# Shaping a nanobody against a VHS domain-containing protein

The surface our nanobody covers is a mostly helical patch on a VHS domain-containing protein from Astyanax mexicanus. It combines hydrophobic side chains, positive charges and a short loop.

The target sequence: MEFLIGNPFSTPVGQRIEYATSSSLPSEDWGLNMEICDIVNETEEGPKDAVRAIKKRIVGNRNFREVMFALTVSSFLYSLHSS

The starting nanobody: QVQLVQSGGGLVQAGGSLRLSCAASVRLSSIAIFGWYRQAPGKQRELVADILGAGLILYADSGKGRFTISRDNAKNTVYLQMNRLKPEDTAVYYCHAYVIEGGFTIAWGQGTQVTVSS

In silico complex, binder last:
Amino acid sequence: MEFLIGNPFSTPVGQRIEYATSSSLPSEDWGLNMEICDIVNETEEGPKDAVRAIKKRIVGNRNFREVMFALTVSSFLYSLHSS
Amino acid sequence: QVQLVQSGGGLVQAGGSLRLSCAASVRLSSIAIFGWYRQAPGKQRELVADILGAGLILYADSGKGRFTISRDNAKNTVYLQMNRLKPEDTAVYYCHAYVIEGGFTIAWGQGTQVTVSS
């Protein structure tokens, strides 16, 4: 099911968020987070795609590192966007 | 144990407004996702709106432009303001929270009926 249409990680911004929230990263990466902001601004759907990907990383995920990285991305995007 | 207590809801004429409230037994800083789902008769539960982390908001398309999610940190409460209601909005509305407290817990409110008459 998730490999079909509607997978939040299949969009351009979603792919970058999946990478930036991988538990294999040693720590939060400001460069990746800045890149995510740039990609989010490239399309009208970018902000919605980003929130969907962040939510996918958090909901039902027992990998604490992935969840915490996703929260960091969320905070970074919120502080840089006038929401 | 996280408890979510809902209030609001009821019967309203099409075009009318309702505000739903959901109070959490934990501080909002412990909640990664706080928001609303709904379930109409014979349908699957579907997202209405979420607030994530520091304040990012996601709305489902069905209520976009008519529904507003907000929160009051002092009261540990999330709200759903529903304007220009349609009969298609008739459903049981559930608040939900994904809580972080050294582990991860999902909580659901008890549900509240919203009925929109034509």

Numbering is sequential along each chain and follows no antibody scheme. Every change is made to the binder, and the parent sequence is the best design so far. All structures and outcomes here are computed predictions, untested by experiment.

## L52V and F104Y

L52 in CDR2 rests against target V51 and I54, and F104 in CDR3 against target F64 and V67. Do L52V and F104Y render the binder less effective?

Result: No, it is predicted to be far more effective, and this becomes the parent sequence.

V52 keeps leucine's partners, Y104 hydrogen-bonds to the backbone of target G60, and binder A54 gains a backbone hydrogen bond to target S74. Valine may let CDR2 settle closer while the new hydroxyl suits the target loop, but we cannot divide the credit.

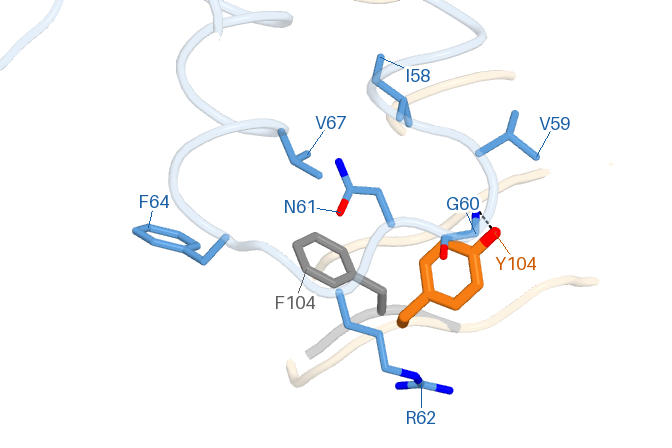
F104Y near target G60, F64 and V67, with the old side chain gray, the new one orange and target residues blue. Only one of the repeated predictions is pictured each time, with dashes for its possible hydrogen bonds; the text follows the consensus of the predictions, so the two can differ.

## D50N and L56W

In CDR2, D50 forms a salt bridge with target K55, while L56 nestles among target V51, S74, L77 and Y78. Do D50N and L56W weaken the interaction?

Result: Yes, the predicted interaction is far weaker, so the parent stays.

No reliable binding arrangement emerges. The lost charge, the bulky tryptophan or both could be responsible.

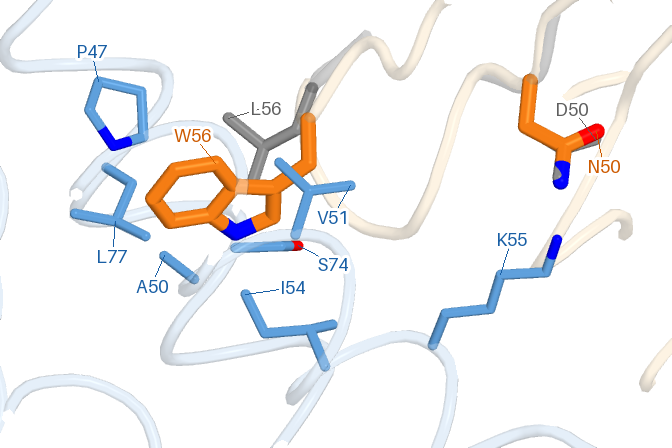
L56W and D50N laid onto the parent's pose, near target V51, K55, S74 and L77.

## Y104L

Y104 touches target G60 and bonds to its backbone. What is the expected effect of Y104L on binding?

Result: Essentially none is expected, and we keep tyrosine.

Leucine lies against target I58 and V67, and binder I100 reaches target L71. Hydrophobic contact apparently makes up for the lost hydrogen bond.

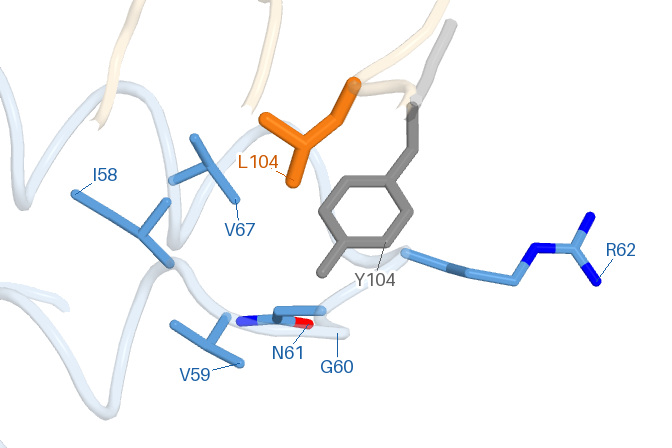
Y104L beside target I58, G60 and V67.

## I33V

I33 in CDR1 leans on target K55 and I58. Would I33V make the binder better?

Result: Probably, yes. Predicted binding improves, and V33 joins the parent sequence.

Valine touches target K55 and V59. Binder V52 now reaches target K55, and binder Y98 takes over from Y104 in bonding to the target G60 backbone. Removing a methyl group may let the neighbours fit more snugly.

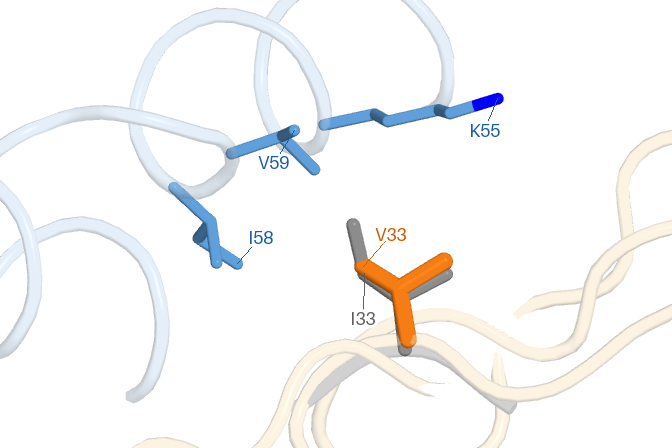
I33V beside target K55, I58 and V59.

## V52I and Y98V

V52 touches target V51 and K55. Y98 in CDR3 covers target I58, V59 and G60, with a hydrogen bond to the last. How do V52I and Y98V affect the bound state?

Result: The modelled bound state is destabilised, and neither change is kept.

I52 loses target V51, V98 only grazes target I58 and V59, and the bond from binder A54 to target S74 disappears. The larger residue at 52 may displace CDR2, though the pair leaves the cause uncertain.

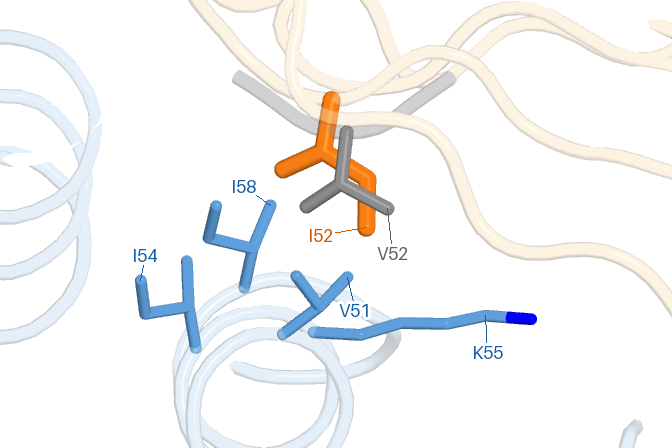
V52I among target V51, I54, K55 and I58.

## G53R and Y98F

G53 in CDR2 just brushes target L71 and S74, while Y98 bonds to the target G60 backbone. How would binding shift with G53R and Y98F?

Result: It is predicted to weaken greatly, so the parent stands.

R53 contacts target L71, but binder V52 loses target V51 and K55. F98 keeps the ring's contacts without the hydrogen bond. Crowding by arginine is plausible, although the missing hydroxyl could contribute.

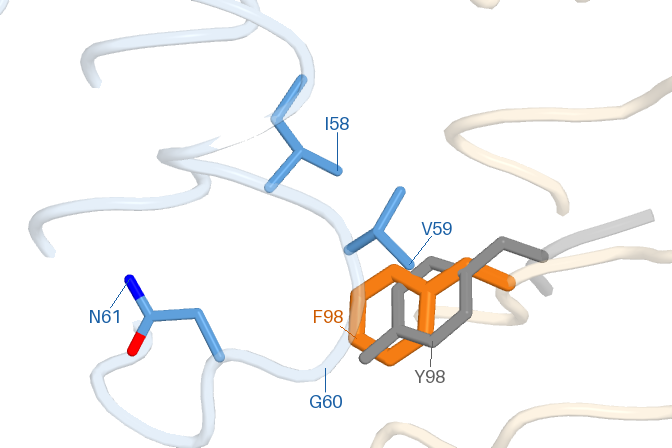
Y98F beside target I58, V59, G60 and N61.

## G55W and Y104L

G55 in CDR2 skims target Y78, and Y104 now lies against target R62. Do G55W and Y104L render the binder less effective?

Result: Yes, far less effective in the prediction. Both are dropped.

W55 meets target Y78 and L104 touches target R62 and F64, but binder A54 loses its hold on target S74 and S75. Since Y104L was neutral in an earlier parent, suspicion falls on tryptophan distorting the CDR2 turn.

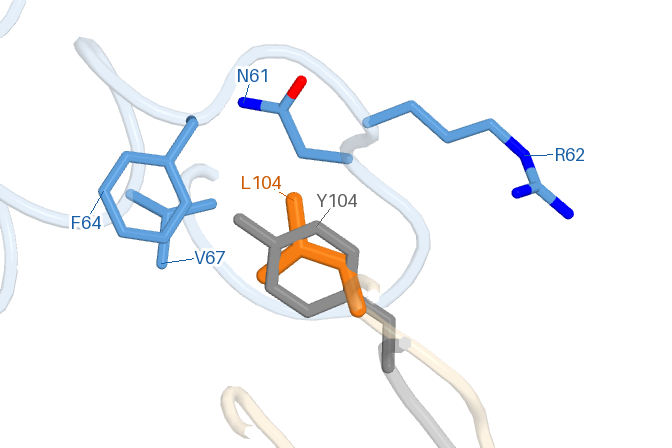
Y104L near target N61, R62, F64 and V67.

## V52L

V52 sits against target V51 and K55. Does V52L, restoring the starting residue, weaken the interaction?

Result: Yes, the computed interaction weakens sharply, and valine stays.

The binder no longer has a well-defined placement. The starting design did accommodate leucine, but this parent seems to need the shorter side chain against the helix.

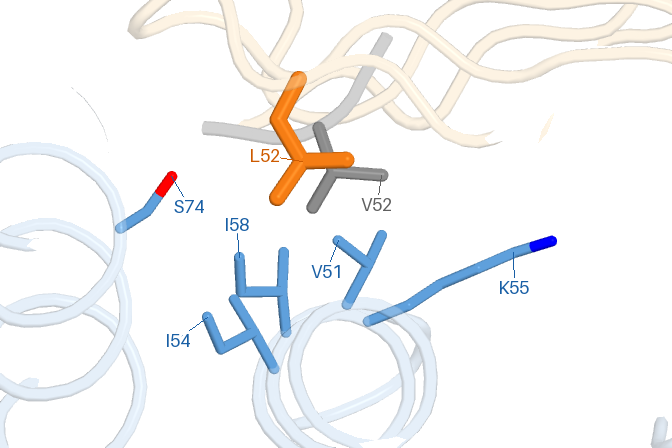
V52L near target V51, I54 and K55.

## Y98T

Y98 spreads over target I58, V59 and G60 and bonds to the G60 backbone. What should we expect from Y98T?

Result: It is expected to enhance binding, and T98 enters the parent sequence.

Threonine hardly reaches target I58 and V59, but binder Y104 now hydrogen-bonds to the backbones of target I58 and G60. Removing one ring probably makes room for the other. The similarly small V98 also allowed a Y104 bond, which suggests that V52I caused that earlier setback.

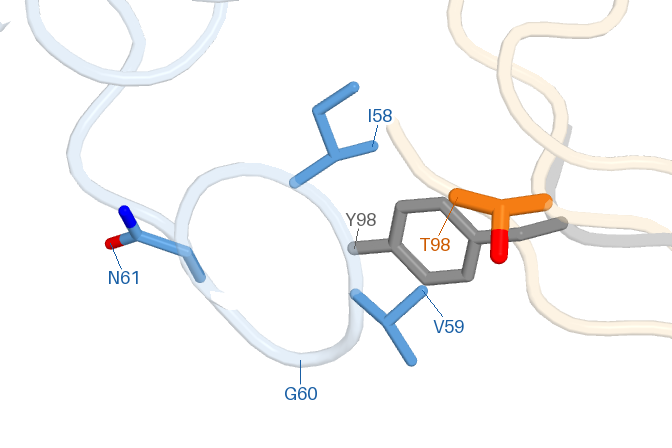
Y98T beside target I58, V59 and G60.

## G53S

G53 has only glancing contact with target L71 and S74. Would G53S make the binder better?

Result: Probably not; predicted binding looks far worse. Glycine stays.

Serine adds little contact, while binder V52 loses target I54 and K55, and binder A54 loses its bond to target S74. As with arginine, the turn may need glycine's flexibility or lack room for a side chain.

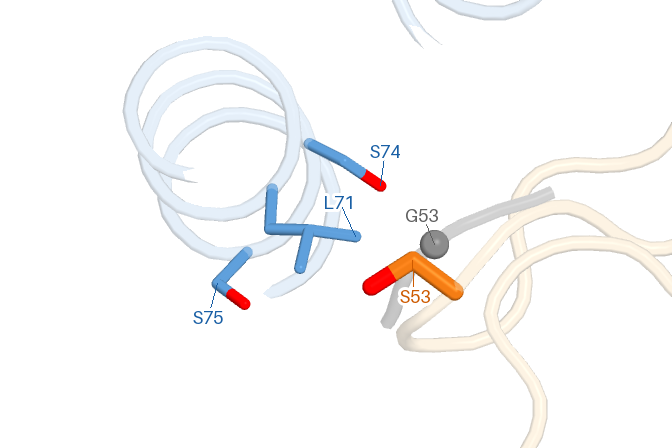
G53S beside target L71, S74 and S75.

## I57F

I57 in CDR2 makes only faint contact with target V51. What does I57F do to the bound state?

Result: The modelled bound state is about as stable, and the parent is retained.

Phenylalanine is just as peripheral, probably pointing away from the main interface. A new hydrogen bond from the binder Y59 backbone to target K48 brings no clear gain.

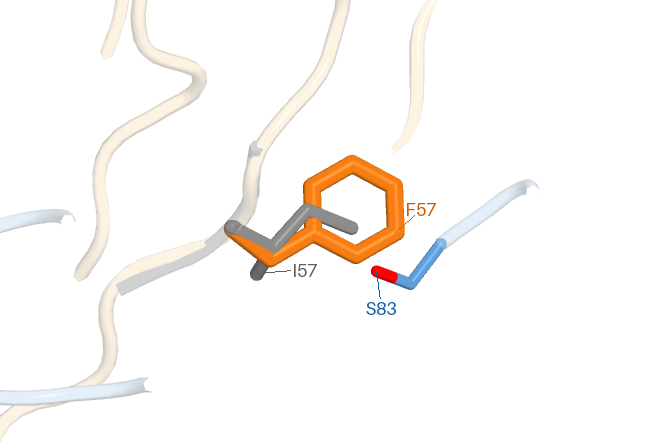
I57F with target S83.

## L58M and I106T

L58 in CDR2 rests on target K48, V51 and R52, and I106 in CDR3 grazes target V59 and G60. How would binding shift with L58M and I106T?

Result: It would likely weaken, according to the prediction, so both are set aside.

M58 keeps the same partners, T106 has no lasting contact, and binder Y104 loses its bond to target I58. Isoleucine may help brace CDR3, or flexible methionine may fit less firmly.

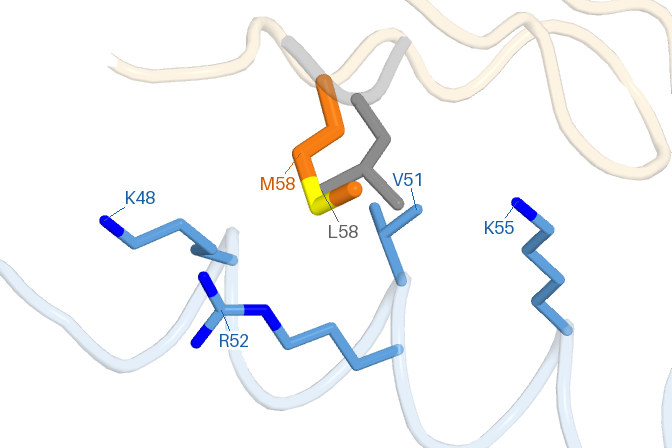
L58M against target K48, V51, R52 and K55.

## V33Y and T98I

V33 contacts target I58 and V59, both of which T98 lightly brushes. Do V33Y and T98I render the binder less effective?

Result: No, it is predicted to be about equally effective. The parent is unchanged.

Y33 touches target K55 and V59, and I98 also meets target V59. However, binder Y37 loses its hydrogen bond to target K55, binder D61 loses its salt bridge to target K48, and binder K64 approaches that like-charged lysine. The new packing may offset these costs.

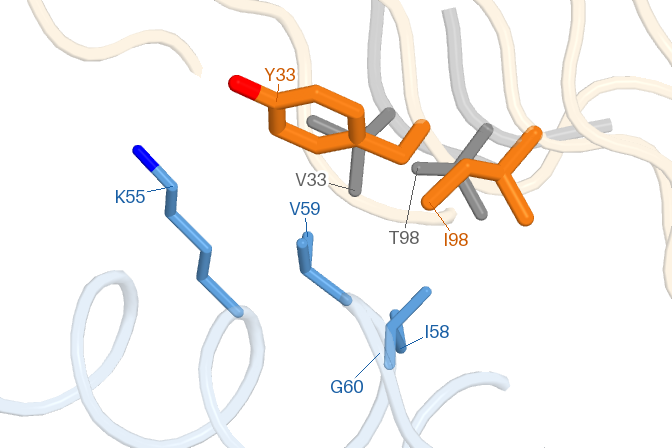
V33Y and T98I near target K55, I58, V59 and G60.

## D50N

D50 lies against target K55 and pairs with its charge. Does D50N alone weaken the interaction?

Result: Yes, the predicted weakening is large, and we keep aspartate.

Again there is no dependable bound arrangement. Asparagine is similar in size but neutral, so the charge is probably essential. This could explain the earlier paired result, leaving L56W unresolved.

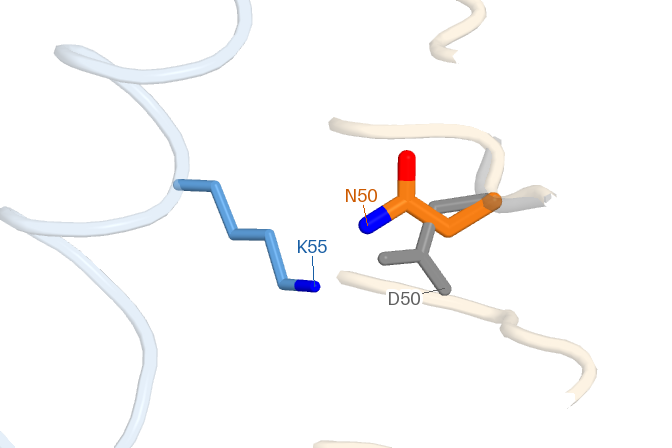
D50N laid onto the parent's pose, beside target K55.

## F34M

F34 in CDR1 makes no consistent contact with the target. What is the expected effect of F34M?

Result: No appreciable effect on binding is expected, and the parent carries on.

Methionine makes none either. This position probably faces the nanobody's core, where either hydrophobic residue can serve.

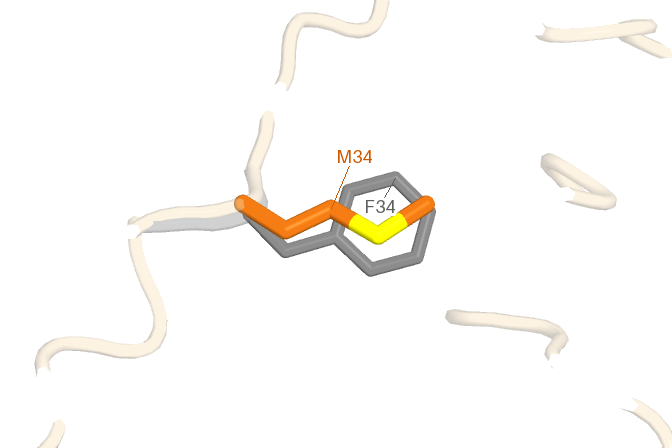
F34M, with no target residue close enough to draw.

## G55D and I106L

G55 sits at the edge of target Y78, and I106 just reaches target V59 and G60. Would G55D and I106L make the binder better?

Result: Probably not; predicted binding looks worse, and neither is adopted.

D55 touches target Y78, while L106 loses steady contact. The turn may prefer glycine, or CDR3 may prefer isoleucine. Every design altering either position has fared worse, but always with a second change present.

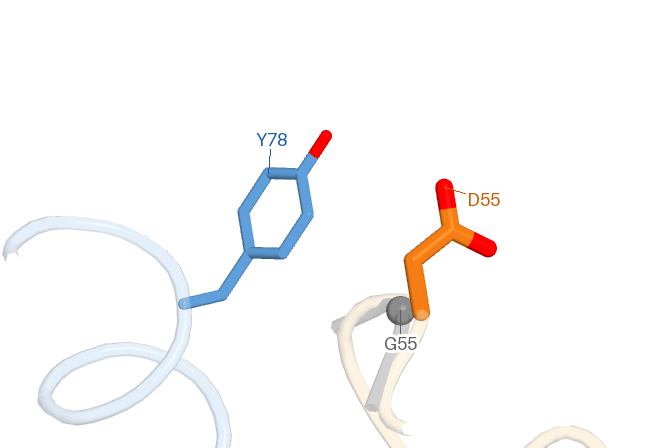
G55D beside target Y78.

## E101Y

E101 in CDR3 has no regular partner on the target. How does E101Y affect the bound state?

Result: The computed bound state is essentially unaltered, so E101 stays.

Tyrosine finds no partner either. Exchanging a charge for a ring probably matters little away from the interface.

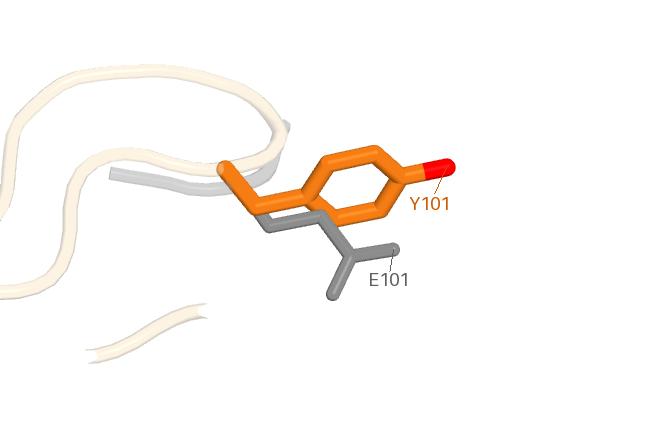
E101Y, with no target residue near enough to show.

## S30Y

S30 in CDR1 does not steadily touch the target. How would binding shift with S30Y?

Result: It is not predicted to shift, and the parent stays.

Even the longer tyrosine makes no stable contact, presumably because this part of CDR1 lies too far away.

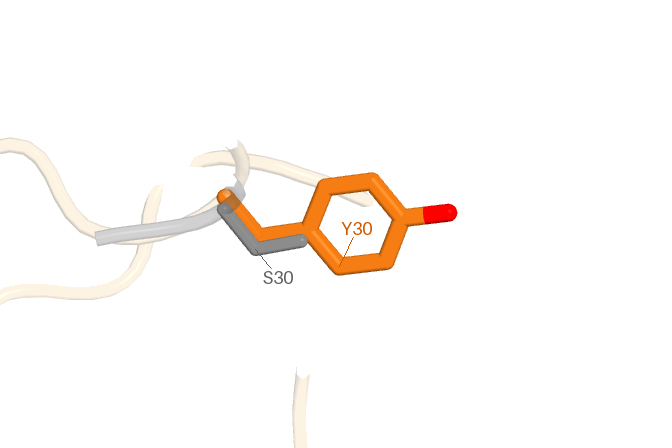
S30Y, with no target residue within drawing range.

## What this target wants from a binder

The best design carries I33V, L52V, Y98T and F104Y. It is predicted to bind far better than the start, with a confidently modelled interface.

Its sequence: QVQLVQSGGGLVQAGGSLRLSCAASVRLSSIAVFGWYRQAPGKQRELVADIVGAGLILYADSGKGRFTISRDNAKNTVYLQMNRLKPEDTAVYYCHATVIEGGYTIAWGQGTQVTVSS

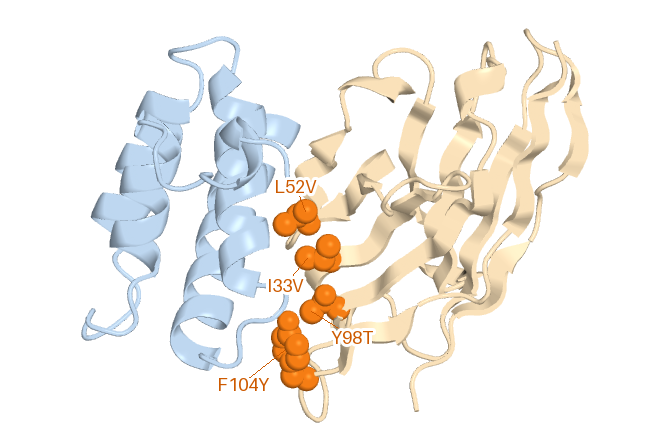
The final complex, with the target pale blue, the binder pale orange and side chains that differ from the start as orange spheres.

The predictions favor a negative charge at binder position 50, facing target K55. Framework Y37 also bonds to that lysine and framework D61 pairs with target K48, though both contacts were lost in one design without net cost.

Along the helices, they favor a compact, hydrophobic CDR2: valine at 52 and glycine at 53, with the A54 backbone bonding to target S74. Leucines at 56 and 58 cover the surface around target V51, although neither was changed alone.

At the target loop, they favor small residues at binder positions 33 and 98, with Y104 bonding to the backbones of target I58, G60 and N61. There is some latitude here, since larger residues at 33 and 98 together were neutral, as was L104 in an earlier parent.

The changes to avoid in the models are neutralising D50, enlarging V52 and adding a side chain at 53. On weaker evidence, G55 and I106 are best left alone. The substitutions tried at binder positions 30, 34, 57 and 101 offer no predicted gain.